Mutational analysis of a minibinder against the molybdopterin synthase catalytic subunit

The target is the catalytic subunit of molybdopterin synthase from Alphaproteobacteria.

Target sequence: MKIIFQTGELNVEKMLESFTSKNRNSGAVISFLGKVRPLRNKKKIMSMDIEIYEEMALYQTKIAIRSLLKKFKIHDYLIMHRYGNLKPGEIIIFVVVASEHRKEGFTFIQDIVLYFKKKITFWKKENYAQSSKWLDVQN

Starting minibinder sequence: SEEEQEEEAEAIMEELAALMPKVFKSFKKDESVRQSLVQIIQLVEQGKSREARKAARRLRARVEAQQ

Backbone model:
């Protein structure tokens, strides 16, 4: 069970294969990929900068997972989130969960993704050809 | 109780999270702010809720002074 924040690209294919092999006894493996979109309001995004305080983001994620693990019987999880400069189409977040059945796996991954959207403090800047825009911190 | 400590810890961290938009706007990435956050987290993990809340209030005062 791991939570990783890094600036480098995520090797999702290799990580998913490794995670699935590690959890052979799980009946379900469910993953989510969040990506940098190429457009916002019809304007082309050239890149995205994501800033964090790593210790804060890690602790926030840990308490969210601790809370969710009290509610759902999960065999394993891996959460990887990028920060730094990302290009359109690059993967920002990879979440994968292993569980005995699909229902608890789907619910866990839904709640964790929502938590990242609402509660984790990332500061995102979208860069356009001639401008840039900081998004609200909790989006 | 353990439940009461978890509730106190959660409340402190929600207070910090609410402050973070102002932190990023005023300080960007700042080592002194990072150290303050680490201190607060360590106090929370040690169950020292009163000290953690006091440290969080000091950080808020610094942040709001920069507005």
């Amino acid at each position: 069970m791991k939570i990783i924040f890094q600036t480098g690209e995520l090797n999702v294919e290799k990580m998913l294969e490794s995670f699935t092999s590690k959890n052979r006894n799980s009946g379900a493996v469910i993953s989510f990929l969040g990506k940098v979109r190429p457009l916002r309001n019809k304007k082309k995004i050239m890149s995205m900068d994501i800033e964090i305080y790593e210790e804060m983001a890690l602790y926030q994620t840990k308490i969210a997972i601790r809370s969710l693990l009290k509610k759902f019987k999960i065999h394993d999880y891996l959460i990887m989130h990028r920060y730094g400069n990302l290009k359109p189409g690059e993967i920002i977040i990879f979440v994968v969960v292993a569980s005995e059945h699909r229902k608890e796996g789907f619910t866990f991954i839904q709640d964790i993704v929502l938590y990242f959207k609402k509660k984790i403090t990332f500061w995102k800047k979208e860069n356009y050809a001639q401008s840039s825009k900081w998004l609200d911190v909790q989006n | 109780s353990e439940e009461e400590q978890e509730e106190e810890a959660e409340a402190i961290m929600e207070e910090l999270a609410a402050l973070m938009p102002k932190v990023f706007k005023s300080f960007k990435k700042d080592e002194s702010v990072r150290q303050s956050l680490v201190q607060i987290i360590q106090l929370v993990e040690q169950g020292k809720s009163r000290e953690a809340r006091k440290a969080a209030r000091r950080l808020r005062a610094r942040v709001e002074a920069q507005q």

Every structure and binding effect described here is computed rather than measured.

The first candidate carries I41→M in the binder's second helix, and its predicted affinity declines sharply from that of the starting design. The original isoleucine rests against target M56 and Y59, whereas with methionine the binder cannot be placed reliably. Both side chains are hydrophobic, which suggests that the compact, branched shape of isoleucine matters here.

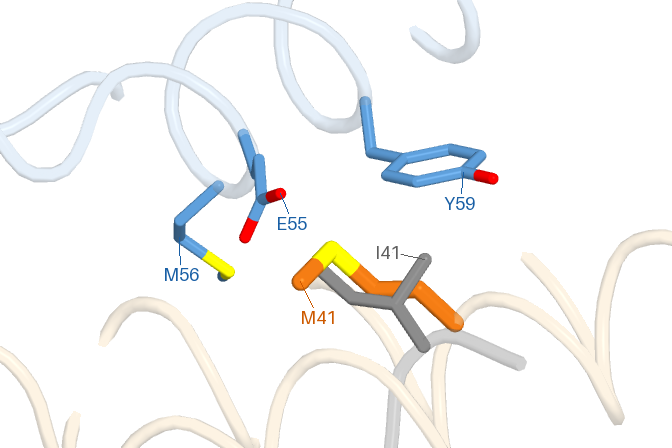
Binder mutation I41→M beside target E55, M56 and Y59, with the old side chain in gray, the new one in orange and the target's residues in blue. Only one of the repeated predictions is pictured each time, with dashes for its possible hydrogen bonds; some don't hold up in repeat predictions, and the text doesn't count them.

If we introduce M13→L into the binder's first helix, we see much looser predicted binding. Methionine lies across target M56, Y59 and I63; the shorter leucine keeps Y59 and I63 but loses M56. Binder E10 now meets target I63, but binder K28 and V33 lose interactions with target Y53. The reach and flexibility of methionine may help seat the whole binder.

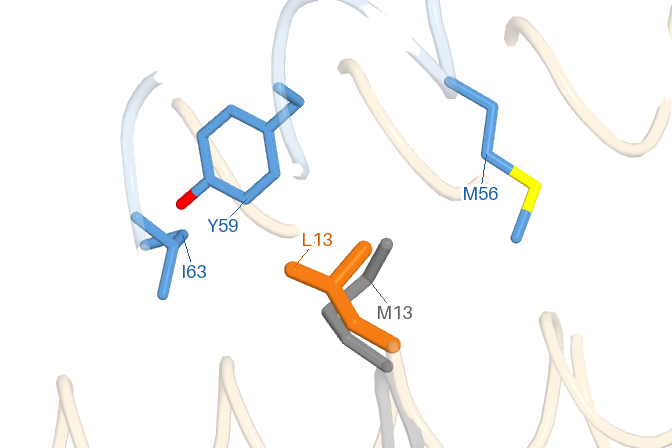
Binder mutation M13→L with target M56, Y59 and I63.

Through D30→W the binder is modified in its loop, and its computed affinity falls steeply. D30 makes a backbone hydrogen bond with target Y53, and the variant yields no dependable arrangement of the complex. Aspartate often stabilizes turns, so tryptophan may disturb the loop shape that this bond requires.

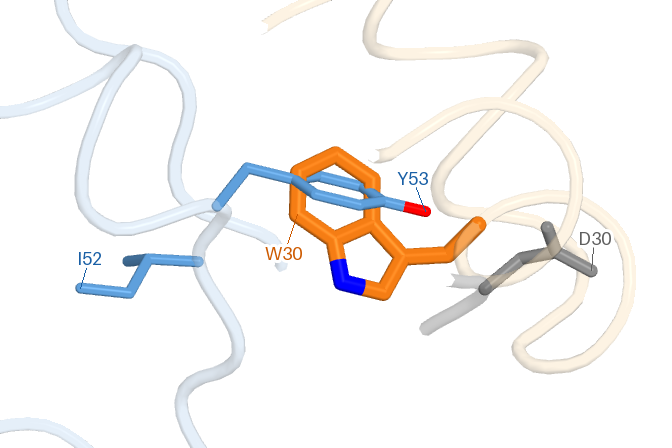
Binder mutation D30→W, laid onto the earlier design's pose, with target I52 and Y53.

In short, R34→W in the binder's second helix likely means far worse binding. Arginine lies against target Y53 and E55 and forms a salt bridge with the latter. With tryptophan, the binder's position becomes uncertain. An aromatic ring cannot supply the positive charge, and its bulk may also fit poorly.

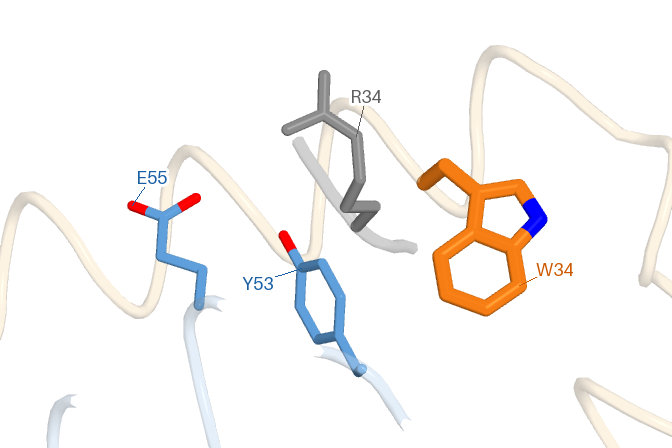
Binder mutation R34→W with target Y53 and E55.

The K28→R change in the binder's loop is predicted to hurt binding. Lysine touches target W123 and makes a backbone hydrogen bond with target Y53. Arginine keeps W123 and adds a salt bridge to target E51, but the hydrogen bond disappears, as does the packing of binder V33 against target Y53 and of binder R34 against target E55. The new charge pair apparently does not repay these losses.

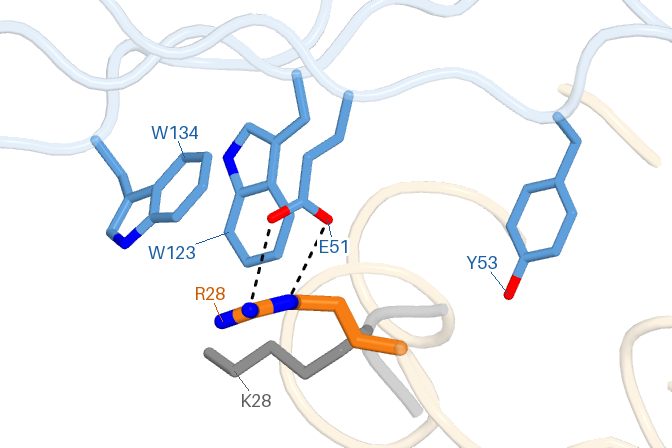
Binder mutation K28→R with target E51, Y53, W123 and W134.

The computed verdict on I41→G in the binder is greatly worsened binding. Glycine removes the side chain that meets target M56 and Y59, and no trustworthy complex emerges. It also tends to destabilize helices, but since methionine fares badly too, the simpler inference is that this site depends on the particular fit of isoleucine.

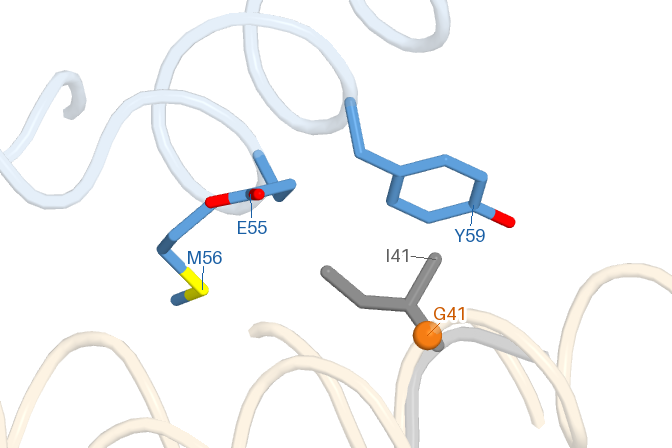
Binder mutation I41→G, laid onto the earlier design's pose, with target E55, M56 and Y59.

For the E6→L variant, altered early in the binder's first helix, the predicted affinity improves. Glutamate offers only a salt bridge to target K70, while leucine settles against I63, R66, S67 and K70 along a target helix. Binder E10 also gains a hydrogen bond to target S67, although binder F24 leaves target T121. Arginine and lysine have long hydrocarbon stems, which together with I63 plausibly make this charged patch a good seat for a nonpolar side chain. This candidate becomes the running best, and L6 is carried forward.

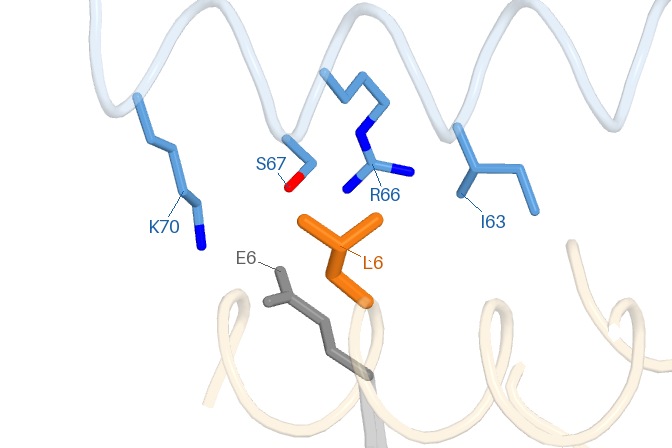
Binder mutation E6→L with target I63, R66, S67 and K70.

If we introduce E10→F one turn further along the binder's helix, we see far looser modelled binding. Phenylalanine cannot reproduce the glutamate's hydrogen bond to target S67, and the binder no longer has a well-defined position. The lost bond or the added bulk could be responsible.

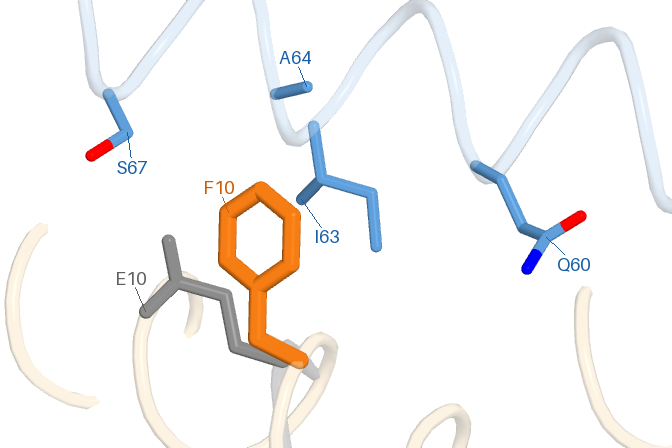
Binder mutation E10→F, laid onto the earlier design's pose, with target Q60, I63, A64 and S67.

Through E7→A the binder is again modified in its first helix, and its predicted affinity holds steady. Neither side chain has a lasting contact with the target, which probably explains the tolerance. Binder F24 regains target T121 without evident benefit, and the mutation is not kept.

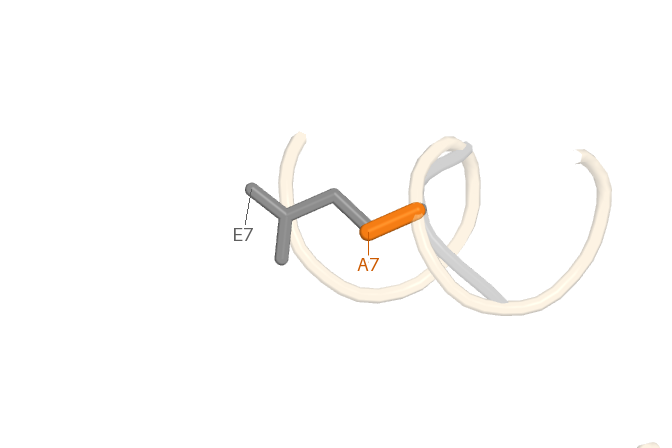
Binder mutation E7→A, with no target residue near enough to be drawn.

The short version for E10→I in the binder is that binding is likely much worse. The hydrogen bond to target S67 gives way to nonpolar contact with target I63. Further along the helix, binder M20, V23 and F24 all lose target Y53, while new contacts form with target Q60, W123 and W134. The helix seems to shift, and, as with phenylalanine, a hydrophobic residue appears a poor substitute for the polar link.

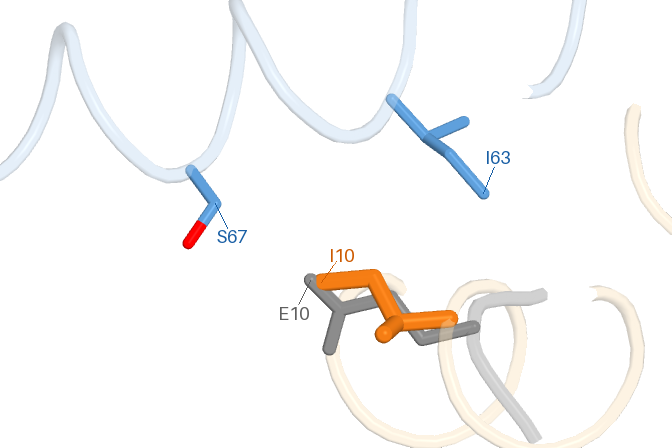
Binder mutation E10→I with target I63 and S67.

The V38→L change in the binder's second helix hurts predicted binding severely. Valine sits against target E55, but leucine, though larger, finds no stable partner. Binder K28 gains a salt bridge to target E51 while losing its backbone hydrogen bond with target Y53, and binder V23 and V33 also part from that tyrosine. The site may have room only for a small side chain.

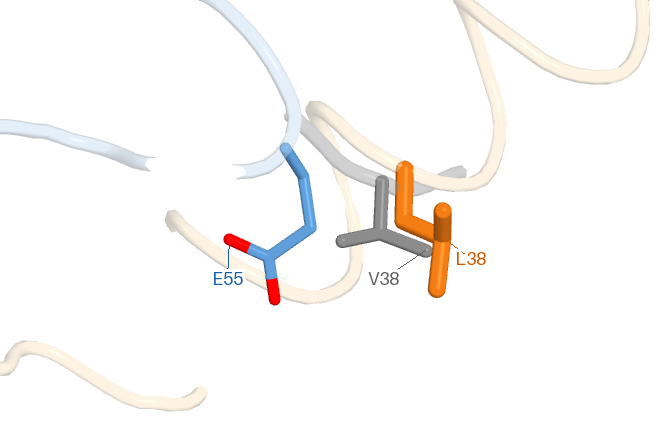
Binder mutation V38→L with target E55.

The verdict on A17→Q in the binder's first helix is steady predicted binding. Alanine only grazes target M56, Q60, K119 and T121. Glutamine reaches far enough to hydrogen-bond with the backbone of target K118 and lie against K119, and binder K29 gains a salt bridge to target E51. The cost of ordering and desolvating a flexible polar side chain may cancel these gains. The running best keeps alanine.

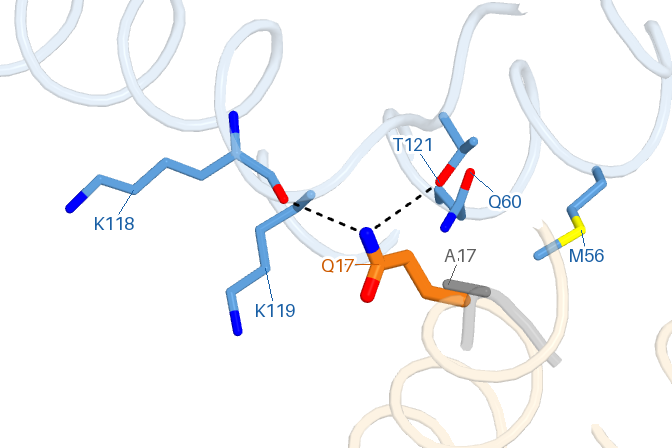
Binder mutation A17→Q with target M56, Q60, K118, K119 and T121.

For the K28→R variant, now made in the binder that carries L6, the computed affinity declines sharply. Arginine retains lysine's backbone hydrogen bond with target Y53, pairs with target E51 and meets target W123 and W134. However, binder D30 loses its own backbone bond with Y53, binder V33 leaves that residue, and binder R34 no longer packs against target E55. Once more, local gains seem to be outweighed by disruption nearby.

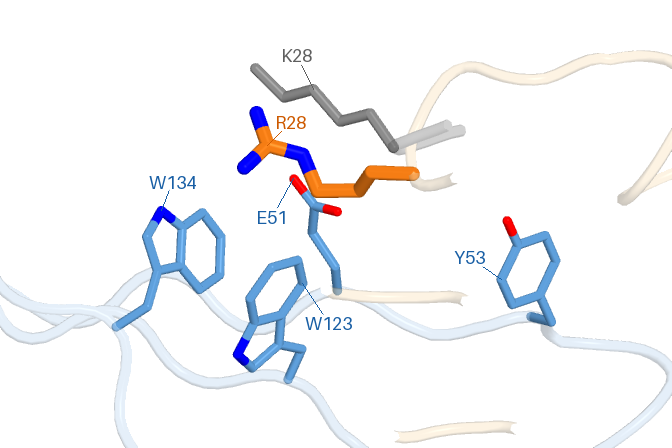
Binder mutation K28→R with target E51, Y53, W123 and W134.

If we introduce L6→D into the binder, we expect much looser binding. Leucine covers target I63, R66, S67 and K70, whereas the short, charged aspartate engages none of them consistently. The losses extend along the helix, separating binder E10 from target S67, binder M13 from target I63 and binder E14 from target K119. This supports the view that leucine anchors this end of the binder.

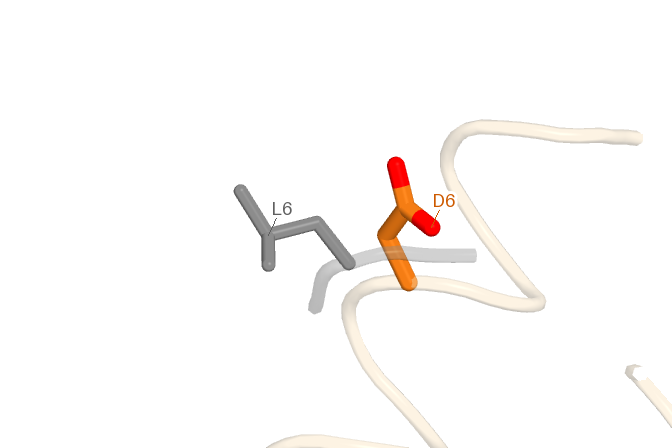
Binder mutation L6→D, with the old binder laid onto the new pose and no target residue near enough to be drawn.

Through M13→K the binder acquires a positive charge, and its predicted affinity falls steeply. Methionine's contacts with target M56, Y59 and I63 give way to a complex that cannot be modelled with confidence. Lysine is similarly long and flexible, but its charged tip is probably costly to bury against this nonpolar surface. Taken with the leucine result, this implies a need for both reach and hydrophobicity.

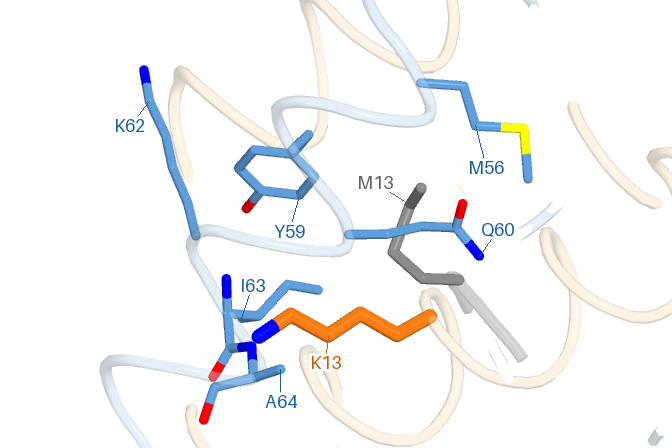
Binder mutation M13→K, laid onto the earlier design's pose, with target M56, Y59, Q60, K62, I63 and A64.

In short, V44→L in the binder's second helix likely means better binding. Both residues touch target Y59, and the longer leucine may cover its ring more fully. In the loop, binder K29 gains a salt bridge to target E51 and contact with target Y53, while binder K28 gives up its backbone bond with Y53, so the benefit need not be entirely local. This candidate, carrying L6 and L44, becomes the running best.

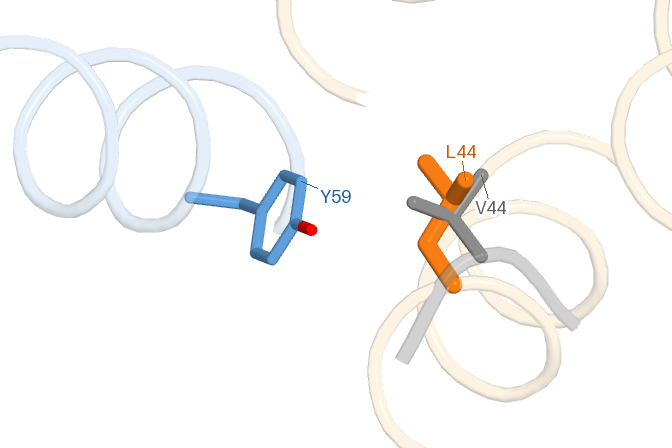
Binder mutation V44→L with target Y59.

The E10→F change, repeated in this new binder background, is predicted to hurt binding. In place of the hydrogen bond to target S67, the ring nestles among target Q60, I63, A64, Y115 and K119. Binder E2, A9 and A17 also gain contacts, but binder M13 loses target I63. Phenylalanine may compete with M13 for that surface, and its broad packing apparently does not make up for the glutamate.

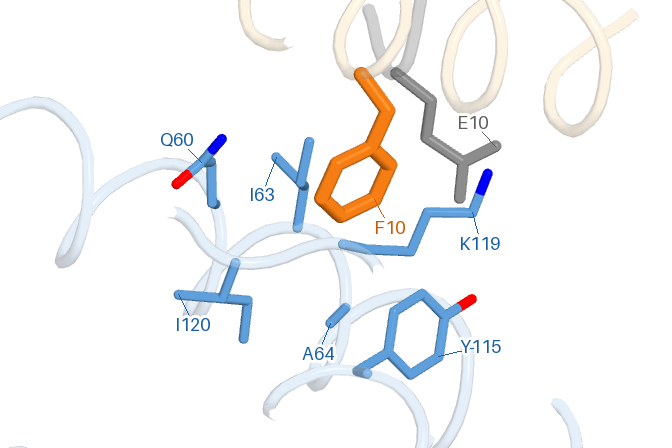
Binder mutation E10→F, with the old binder laid onto the new pose, beside target Q60, I63, A64, Y115, K119 and I120.

The verdict on K28→R in the binder carrying L6 and L44 is essentially unchanged computed binding. Here lysine only brushes target Y53, and arginine again pairs with target E51 and lies against W123 and W134. Binder F24 exchanges target E51 and Y53 for W134 and V137, binder K29 leaves Y53, and binder F27 gains a backbone hydrogen bond with it. Gains and losses seem to balance, and lysine is retained.

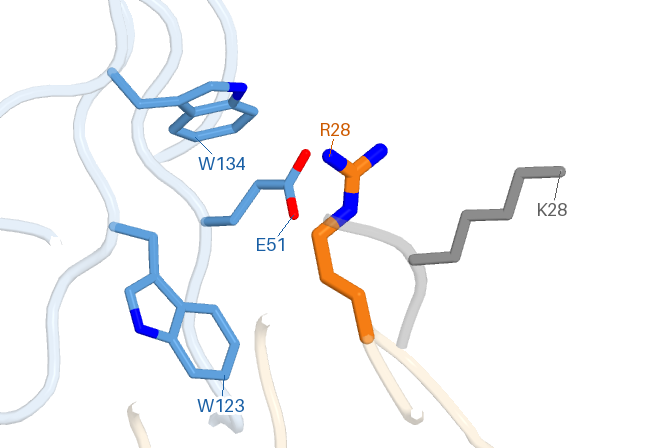
Binder mutation K28→R, with the old binder laid onto the new pose, beside target E51, W123 and W134.

For the E3→D variant, near the binder's amino terminus, the predicted affinity holds steady. Glutamate makes only marginal contact with target K70, whereas aspartate forms a salt bridge with it. Charge pairs at the edge of an interface often contribute little because water competes for them, which may be the case here. The mutation is not adopted.

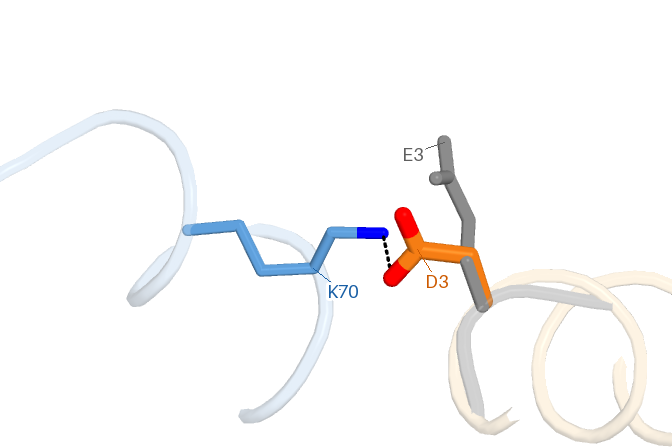
Binder mutation E3→D with target K70.

The best design overall combines E6→L and V44→L. It is predicted to bind far better than the starting design, and its interface is modelled with confidence.

Final minibinder sequence: SEEEQLEEAEAIMEELAALMPKVFKSFKKDESVRQSLVQIIQLLEQGKSREARKAARRLRARVEAQQ

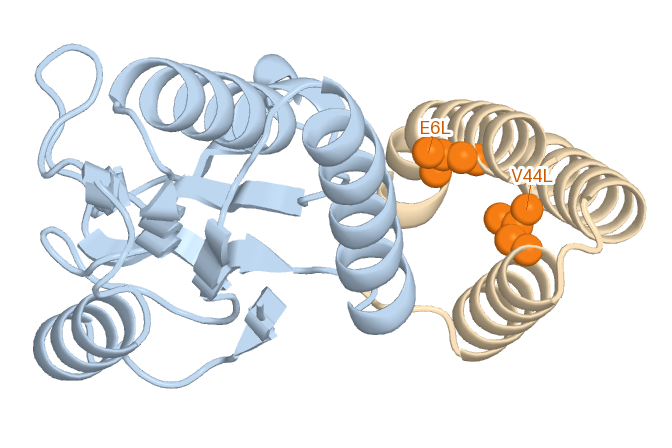
The whole final complex, with the target in pale blue, the binder in pale orange and the side chains introduced by E6→L and V44→L as orange spheres.

The predictions favor a binder that covers the target helix running from E55 to K70 with well-fitted nonpolar side chains. On the binder's first helix, this means leucine at position 6, against target I63 through K70, and a long, uncharged methionine at 13, across target M56, Y59 and I63. On the second helix, it means a small valine at 38, a branched isoleucine at 41 and leucine at 44 beside target Y59. The favored polar links are the hydrogen bond from binder E10 to target S67 and the salt bridge from binder R34 to target E55.

The predictions also favor keeping target Y53 enclosed by binder M20, V23, F24, K29, V33, R34 and L37, with binder D30 supplying a backbone hydrogen bond, although most of these roles are inferred from contacts rather than tested by mutation. They disfavor charge at binder positions 6 and 13, hydrophobic replacements at 10, tryptophan at 30 or 34, and even conservative changes of shape at 13, 38 and 41. Binder positions 3, 7 and 17 tolerate the mutations tried without gaining from them, and arginine at 28 is neutral at best. Added contacts alone do not ensure better predicted binding, particularly when they come at the expense of those around target Y53.